# Mutating a nanobody against a Bacteroidota ribosome hibernation promoting factor

Target, ribosome hibernation promoting factor: MNYTENYEGIKLDVQAVDIEISDAIQESIRKKIAKLKRHAKKIDSIDVYFKEEANQATNTKSVRMRVGVPGNDVFAQDEGDNWYQLLDNVEDKLVRQLQKK

Starting nanobody (numbered sequentially, like the target): QVQLQESGGGLVQAGGSLRLSCAASGTTSIIDAMGWYRQAPGKEREFVATIFYGRLTFYADSVKGRFTISRDNAKNTVYLQMNSLKPEDTAVYYCAVVGFDDETPPYWGQGTQVTVSS

Backbone model:
Amino acid sequence: MNYTENYEGIKLDVQAVDIEISDAIQESIRKKIAKLKRHAKKIDSIDVYFKEEANQATNTKSVRMRVGVPGNDVFAQDEGDNWYQLLDNVEDKLVRQLQKK
Amino acid sequence: QVQLQESGGGLVQAGGSLRLSCAASGTTSIIDAMGWYRQAPGKEREFVATIFYGRLTFYADSVKGRFTISRDNAKNTVYLQMNSLKPEDTAVYYCAVVGFDDETPPYWGQGTQVTVSS
Repeated sequence: MNYTENYEGIKLDVQAVDIEISDAIQESIRKKIAKLKRHAKKIDSIDVYFKEEANQATNTKSVRMRVGVPGNDVFAQDEGDNWYQLLDNVEDKLVRQLQKK
Repeated sequence: QVQLQESGGGLVQAGGSLRLSCAASGTTSIIDAMGWYRQAPGKEREFVATIFYGRLTFYADSVKGRFTISRDNAKNTVYLQMNSLKPEDTAVYYCAVVGFDDETPPYWGQGTQVTVSS
């Protein structure tokens, strides 16, 4: 499942090849965007990538995220077994980077 | 320390093509993600493209369908194939190693000039 959305002036691009992203996860992404906006003057775009590895017993899920801001961007990624925890962890890493700017 | 050397810039007419290269040296470690950024005079540096070791790519909207990022992991080299070039693509193009948290900031090359004439 892949989708693009213009969310509050931010171009959101989500890639989730051969994975269905629930409405609850999509809403979680929107909440993460709202929090990220408090830590940046302007966000132009956000890319999110979801991947699941069939060949592993644990840590089968990964999330990668890019936040595009004028002059620079910030990236974060994490691996684990829970999409919600991974999104929380990635957001925390992104917030820490935005606060250092 | 990792050193990044860009090459392949130059002057080209609108509609033309260029291929940029960026070789990374000074490390034997796998570089997870590398990318290209550009900066025109008087503007902020802007994102162009990123490629991960596993070949996942992200592109800026302004270059989608025209630019292709690729990598040769054996040479620690990333490439940017730029087709259908426009005058607004004129900029210094920088190679970067992507940072993933507040303790691993990005690392930048020196840049290569691309000039697209009408």

All structures and binding changes here are computed predictions, with nothing measured in the lab.

## 1. G99->L

The parent, meaning the best design so far, is the starting nanobody. Its G99, in CDR3, only grazes target F75 and Q97. The binder bearing G99->L is predicted to stick to the target worse than the parent.

L99 finds no steady partner, and the pose shifts. CDR2 gains contacts, but binder D32 and R45 lose their hydrogen bonds to target Q77 and G71. The loop may need glycine's small size or flexibility here. G99 stays.

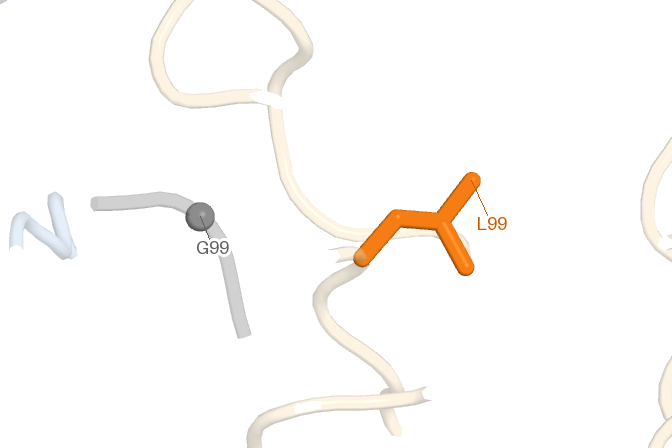
G99->L with the old binder laid onto the new pose, old side chain gray and new orange; target residues, blue in close-ups, are too distant to draw here. Only one of the repeated predictions is pictured each time, with dashes for its possible hydrogen bonds; the text follows the consensus of the predictions, so the two can differ.

## 2. T50->S

Binder T50, in CDR2, rests against target F75. Modeling suggests that, upon T50->S, the binder loses much of its affinity.

No reliable pose emerges. Serine keeps the hydroxyl but lacks threonine's methyl group, so that small piece of nonpolar surface probably matters next to the F75 ring. The parent keeps T50.

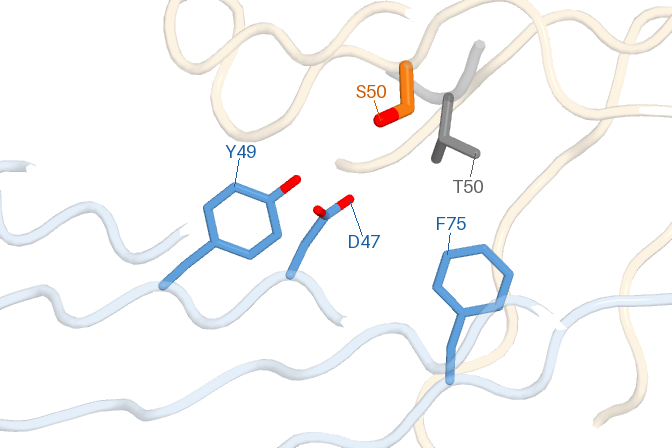
T50->S, with target D47, Y49 and F75.

## 3. E103->P

Binder E103, in CDR3, has no steady contact with the target. Following E103->P, the complex is predicted to be far less stable.

The variant cannot be placed with confidence, and lost side-chain contacts do not explain it. Proline restricts the backbone, which might disturb neighboring binder D102 where it meets target R96, Q97 and K100. The mutation is dropped.

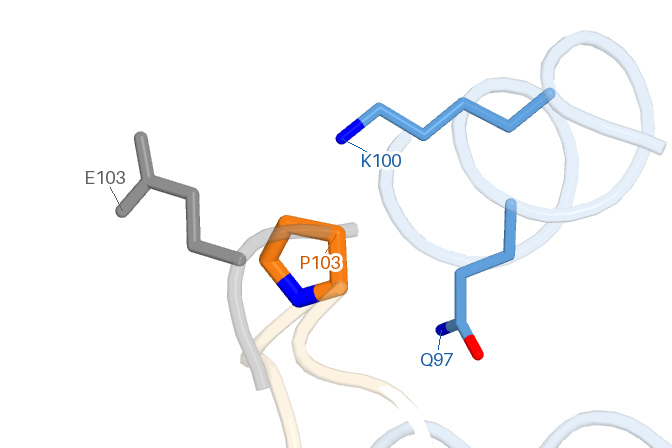
E103->P laid onto the parent's pose, with target Q97 and K100.

## 4. F100->Y/D101->S/D102->E

In CDR3, binder F100 lies against target F75, A76 and Q77, with a backbone hydrogen bond to Q97. Binder D101 brushes target F75 and Q97, and binder D102 meets the helix residues R96, Q97 and K100. The thing to know about this set is that it greatly weakens the predicted interaction.

There is no trustworthy pose to inspect. Each substitution looks modest, but together they may reshape the loop facing the helix. None can be blamed individually, and none is kept.

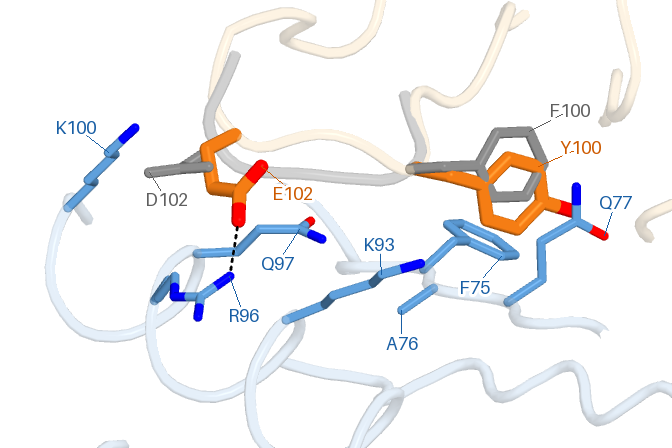
F100->Y/D102->E, with target residues including F75, Q77, R96, Q97 and K100.

## 5. F58->Y/F100->L/D102->T

Binder F58, in CDR2, sits against target D47, Y49, R66 and F75. In CDR3, F100 covers target F75 through Q77, and D102 meets the target helix. These mutations, when placed in the parent, shift predicted binding very unfavorably.

The binding mode becomes uncertain. An added hydroxyl at 58, a lost ring at 100 or a lost charge near the basic helix could each contribute. The parent stands.

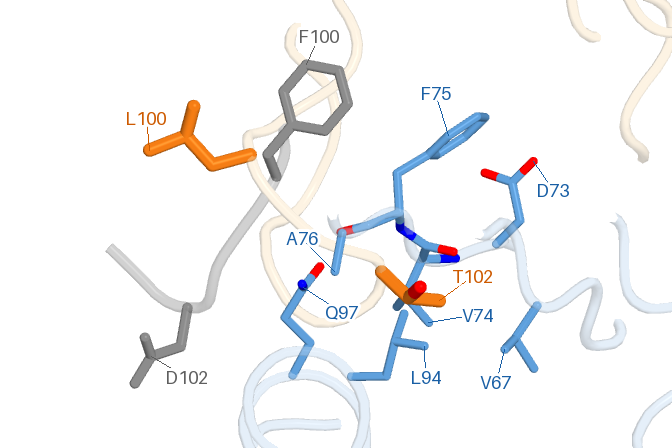
F100->L/D102->T laid onto the parent's pose, with target residues including F75, A76 and Q97.

## 6. L56->Y/F58->V/G99->D

Binder L56, in CDR2, touches target Y49, F58 spans the strands beside it, and G99 skims target F75 and Q97. For predicted binding, this combination is strongly detrimental.

No dependable complex results. Valine offers much less surface than phenylalanine, and replacing G99 has already cost something in variant 1. Both are plausible causes, but neither is separated from L56->Y. All three are discarded.

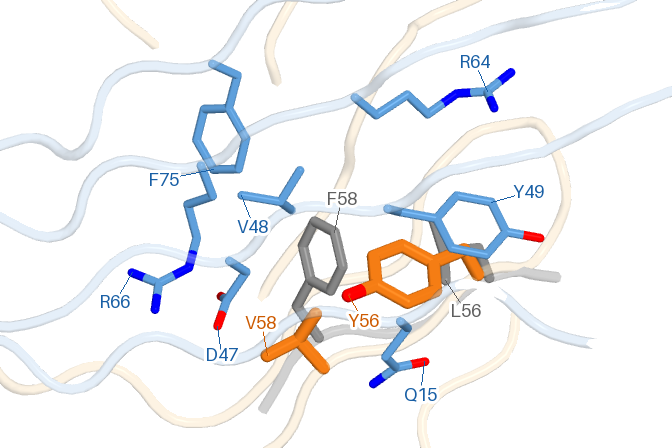
L56->Y/F58->V, with target residues including D47, Y49, R66 and F75.

## 7. D32->N/L56->F/D101->S

Binder D32, in CDR1, forms a salt bridge with target R64 and a hydrogen bond to Q77. Binder L56 leans on target Y49, while D101 is only lightly engaged. The binder bearing these mutations is predicted to stick far worse than the parent.

Its position on the target is unresolved. Asparagine cannot form the salt bridge, which makes D32->N a reasonable suspect, though the other changes may share the blame. Nothing carries forward.

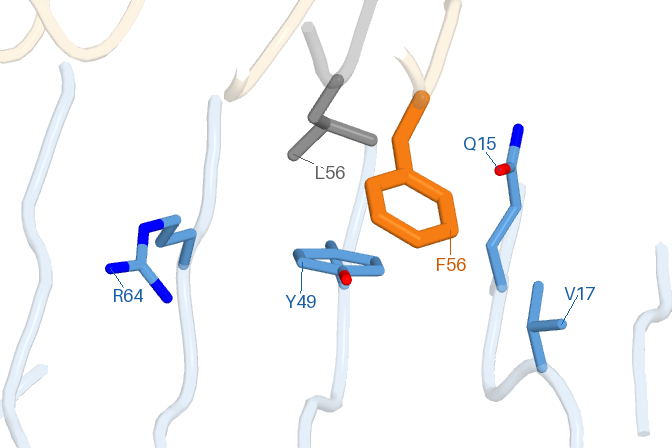
L56->F, with target Q15, V17, Y49 and R64.

## 8. F52->L/F58->V/F100->V

These binder phenylalanines all touch target F75. F52, in CDR2, also meets target R64, F58 reaches D47, Y49 and R66, and F100 reaches A76 and Q77. Modeling suggests that, upon this triple mutation, affinity falls sharply.

No convincing pose remains. Smaller aliphatic side chains probably cannot replace so much flat surface at once, but that does not show that every ring is needed. The parent is unchanged.

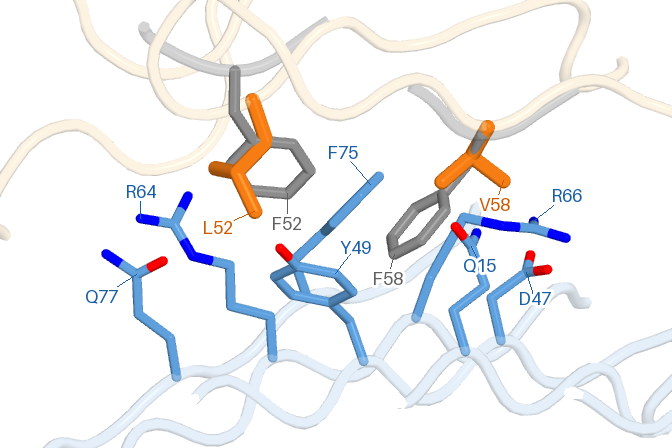
F52->L/F58->V laid onto the parent's pose, with target residues including Y49, R64, R66 and F75.

## 9. A33->I/L56->G/F100->E

Binder A33, in CDR1, has no steady target contact. L56 touches target Y49, and F100 lies along target F75 through Q77. Following A33->I/L56->G/F100->E, the complex is predicted to be more stable.

The pose shifts and I33 now presses against target F75, while G56 and E100 make only glancing contacts. Binder F52 picks up target Y49. Binder R45 trades its hydrogen bond with target G71 for one with N72, and binder D32 loses its bond to Q77.

Isoleucine may supply nonpolar cover for F75 as the ring at 100 leaves, although no mutation is isolated for credit. This variant becomes the parent.

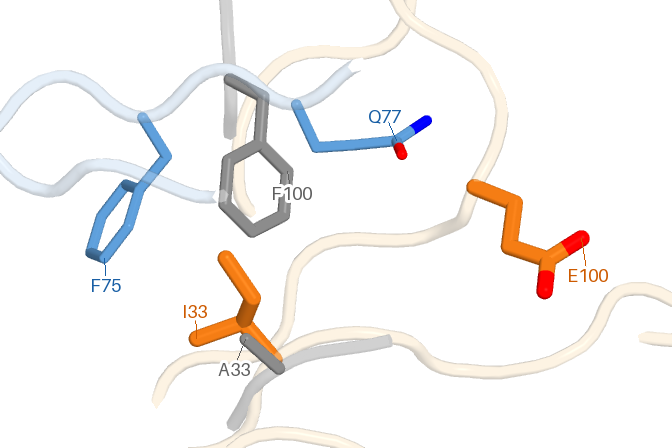
A33->I/F100->E with the old binder laid onto the new pose, showing target F75 and Q77.

## 10. G56->D/E100->A/E103->L

In the new parent, G56 grazes target Q15 and Y49, E100 grazes target Q77, and E103 has no steady partner. The thing to know about these mutations is that they greatly weaken the modeled interaction.

D56 forms salt bridges with target K51 and R64, L103 touches target Q97, and A100 has no lasting contact. Binder G54 loses its backbone hydrogen bond to target Y49. The attractive new salt bridges do not account for the result; removing two CDR3 acids or the glycine may outweigh them. The set is rejected.

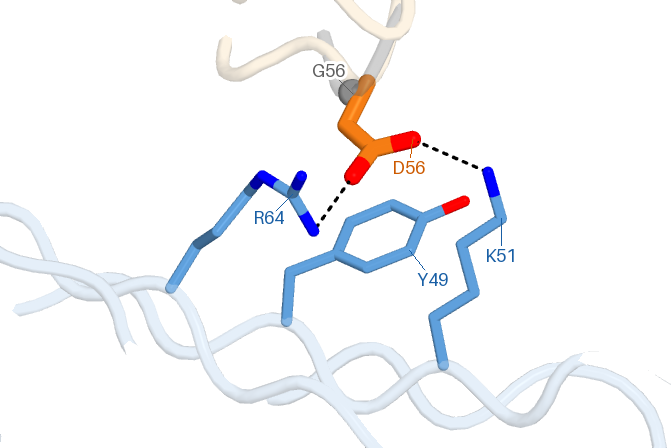
G56->D with the old binder laid onto the new pose, showing target Y49, K51 and R64.

## 11. G54->D

Binder G54, in CDR2, hydrogen-bonds to target Y49 through its backbone. G54->D, when placed in the parent, shifts predicted binding favorably.

D54 forms salt bridges with target K51 and R64. Binder F58 gains contact with target R64 and R66, and binder K64 pairs with target D13, while binder F52 gives up Y49. The acid probably helps by complementing the basic patch. It reaches the same partners as D56 did, but here the glycine at 56 and the CDR3 acids remain. This is the new parent.

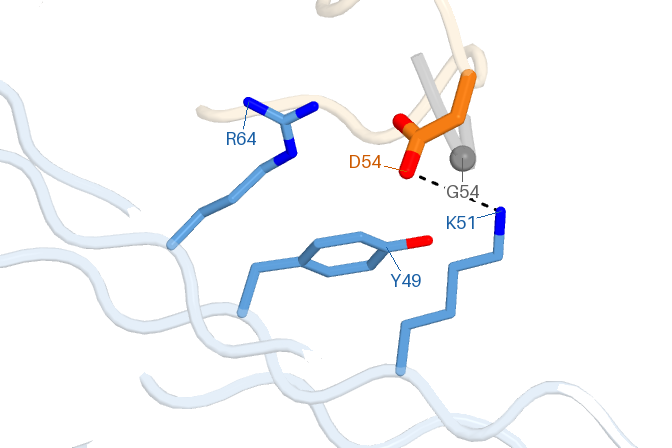
G54->D, with target Y49, K51 and R64.

## 12. G56->R/F58->Y/G99->S

Binder G56 and G99 lightly touch target Y49 and F75, respectively. Binder F58 now lies across target D47 through Y49 and R64 through R66. For predicted binding, G56->R/F58->Y/G99->S is strongly detrimental.

The model settles on no credible pose. Arginine could be repelled by target K51 and R64, the tyrosine hydroxyl might not fit, and both loops lose a glycine. These effects cannot be separated, and the parent stays.

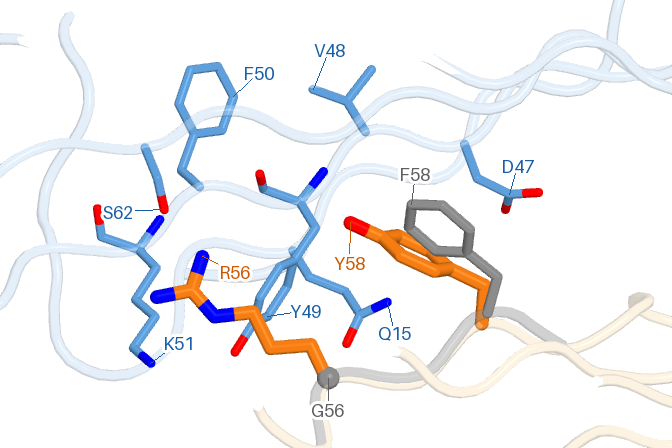
G56->R/F58->Y laid onto the parent's pose, with target residues including D47, Y49 and K51.

## 13. E103->P

In the current parent, binder E103 forms a salt bridge with target K100. The binder bearing E103->P is predicted to stick worse than the parent.

P103 still touches target K100 but cannot pair with its charge, and binder D102 loses contact with target Q97. Since proline also hurts in variant 3, where there is no salt bridge to lose, backbone restriction probably contributes. E103 is retained.

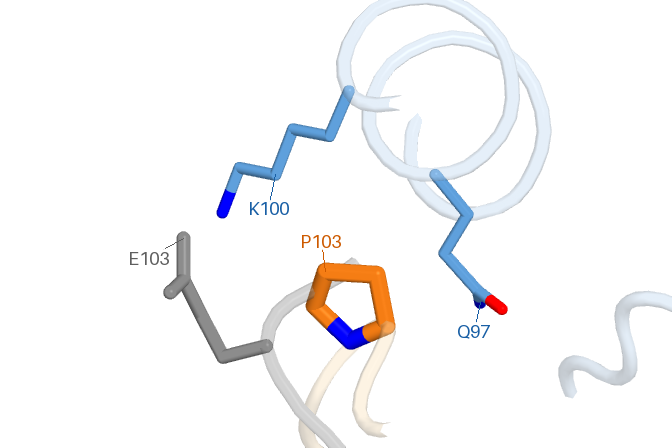
E103->P with the old binder laid onto the new pose, showing target Q97 and K100.

## 14. P106->Y

Binder P106, late in CDR3, rests against target N72. Modeling suggests that, upon P106->Y, the binder loses a great deal of affinity.

Y106 reaches target D73 and F75 as well as N72. However, binder F58 loses target R64 and R66, binder E100 loses the salt bridge it has with R64 in the parent, and binder K64 ends up near the like-charged target K11. The bulky ring seems to gain local contact at the expense of the wider fit. P106 stays.

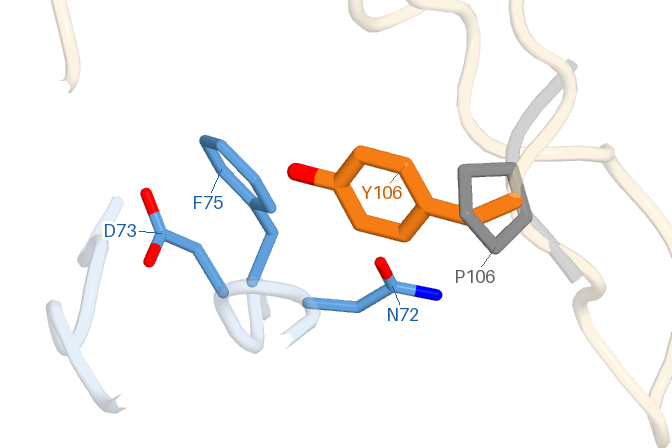
P106->Y, with target N72, D73 and F75.

## 15. F52->K

Binder F52 nestles against target R64 and F75. Following F52->K, the modeled complex is far less stable.

No well-defined pose survives. An aromatic ring suits both arginine and phenylalanine as neighbors, whereas lysine likely loses that fit and brings positive charge close to R64. The parent keeps F52.

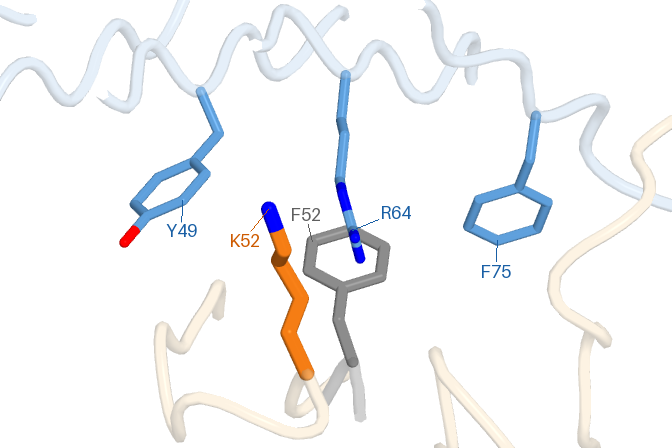
F52->K, with target Y49, R64 and F75.

## 16. T57->A

Binder T57, in CDR2, makes a backbone hydrogen bond to target Q15. The thing to know about T57->A is that it leaves the predicted interaction about where it is.

A57 makes the same bond, so the side chain probably matters little. With no clear gain, T57 stays.

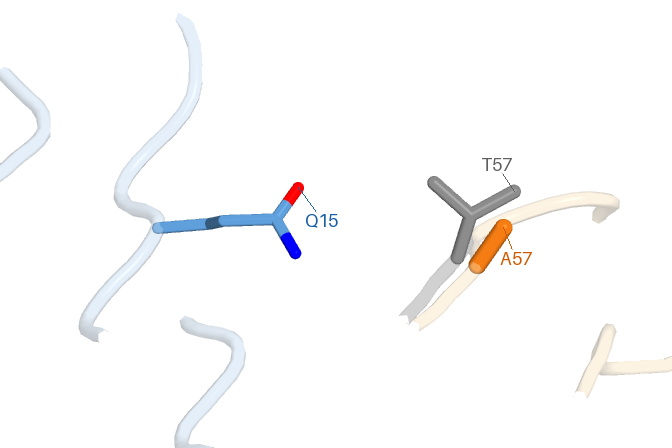
T57->A, with target Q15.

## The best design and what the target wants

The best design is variant 11, which carries A33->I/G54->D/L56->G/F100->E. It is predicted to bind far better than the starting nanobody, with a confidently modeled interface.

Final sequence: QVQLQESGGGLVQAGGSLRLSCAASGTTSIIDIMGWYRQAPGKEREFVATIFYDRGTFYADSVKGRFTISRDNAKNTVYLQMNSLKPEDTAVYYCAVVGEDDETPPYWGQGTQVTVSS

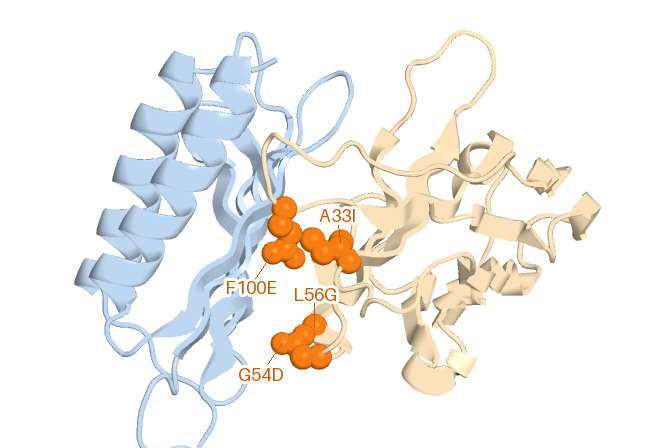
The final complex, with the target pale blue, the binder pale orange and side chains that differ from the start as orange spheres.

The predictions favor nonpolar cover for target F75, supplied by binder I33, T50, F52 and V98. Single mutations support keeping threonine at 50 and the ring at 52. Binder F58 spreads across the target strands around Y49 and R66 and looks worth keeping, though it is never mutated alone.

Around that core, they favor acids facing the target's basic residues. Binder D54 pairs with target K51 and R64, binder D32 and E100 with R64, and binder D102 and E103 with target K100. D54 is the clearest individual gain. The framework contributes too, with binder Y37 and R45 hydrogen-bonding to target D73 and N72, and binder D61 and K64 pairing with target K11 and D13.

In the binder, the predictions argue against lysine at 52, leucine in place of G99, proline at 103 and tyrosine in place of P106, while position 57 tolerates alanine. They favor a new contact only when the rest of the interface holds up around it.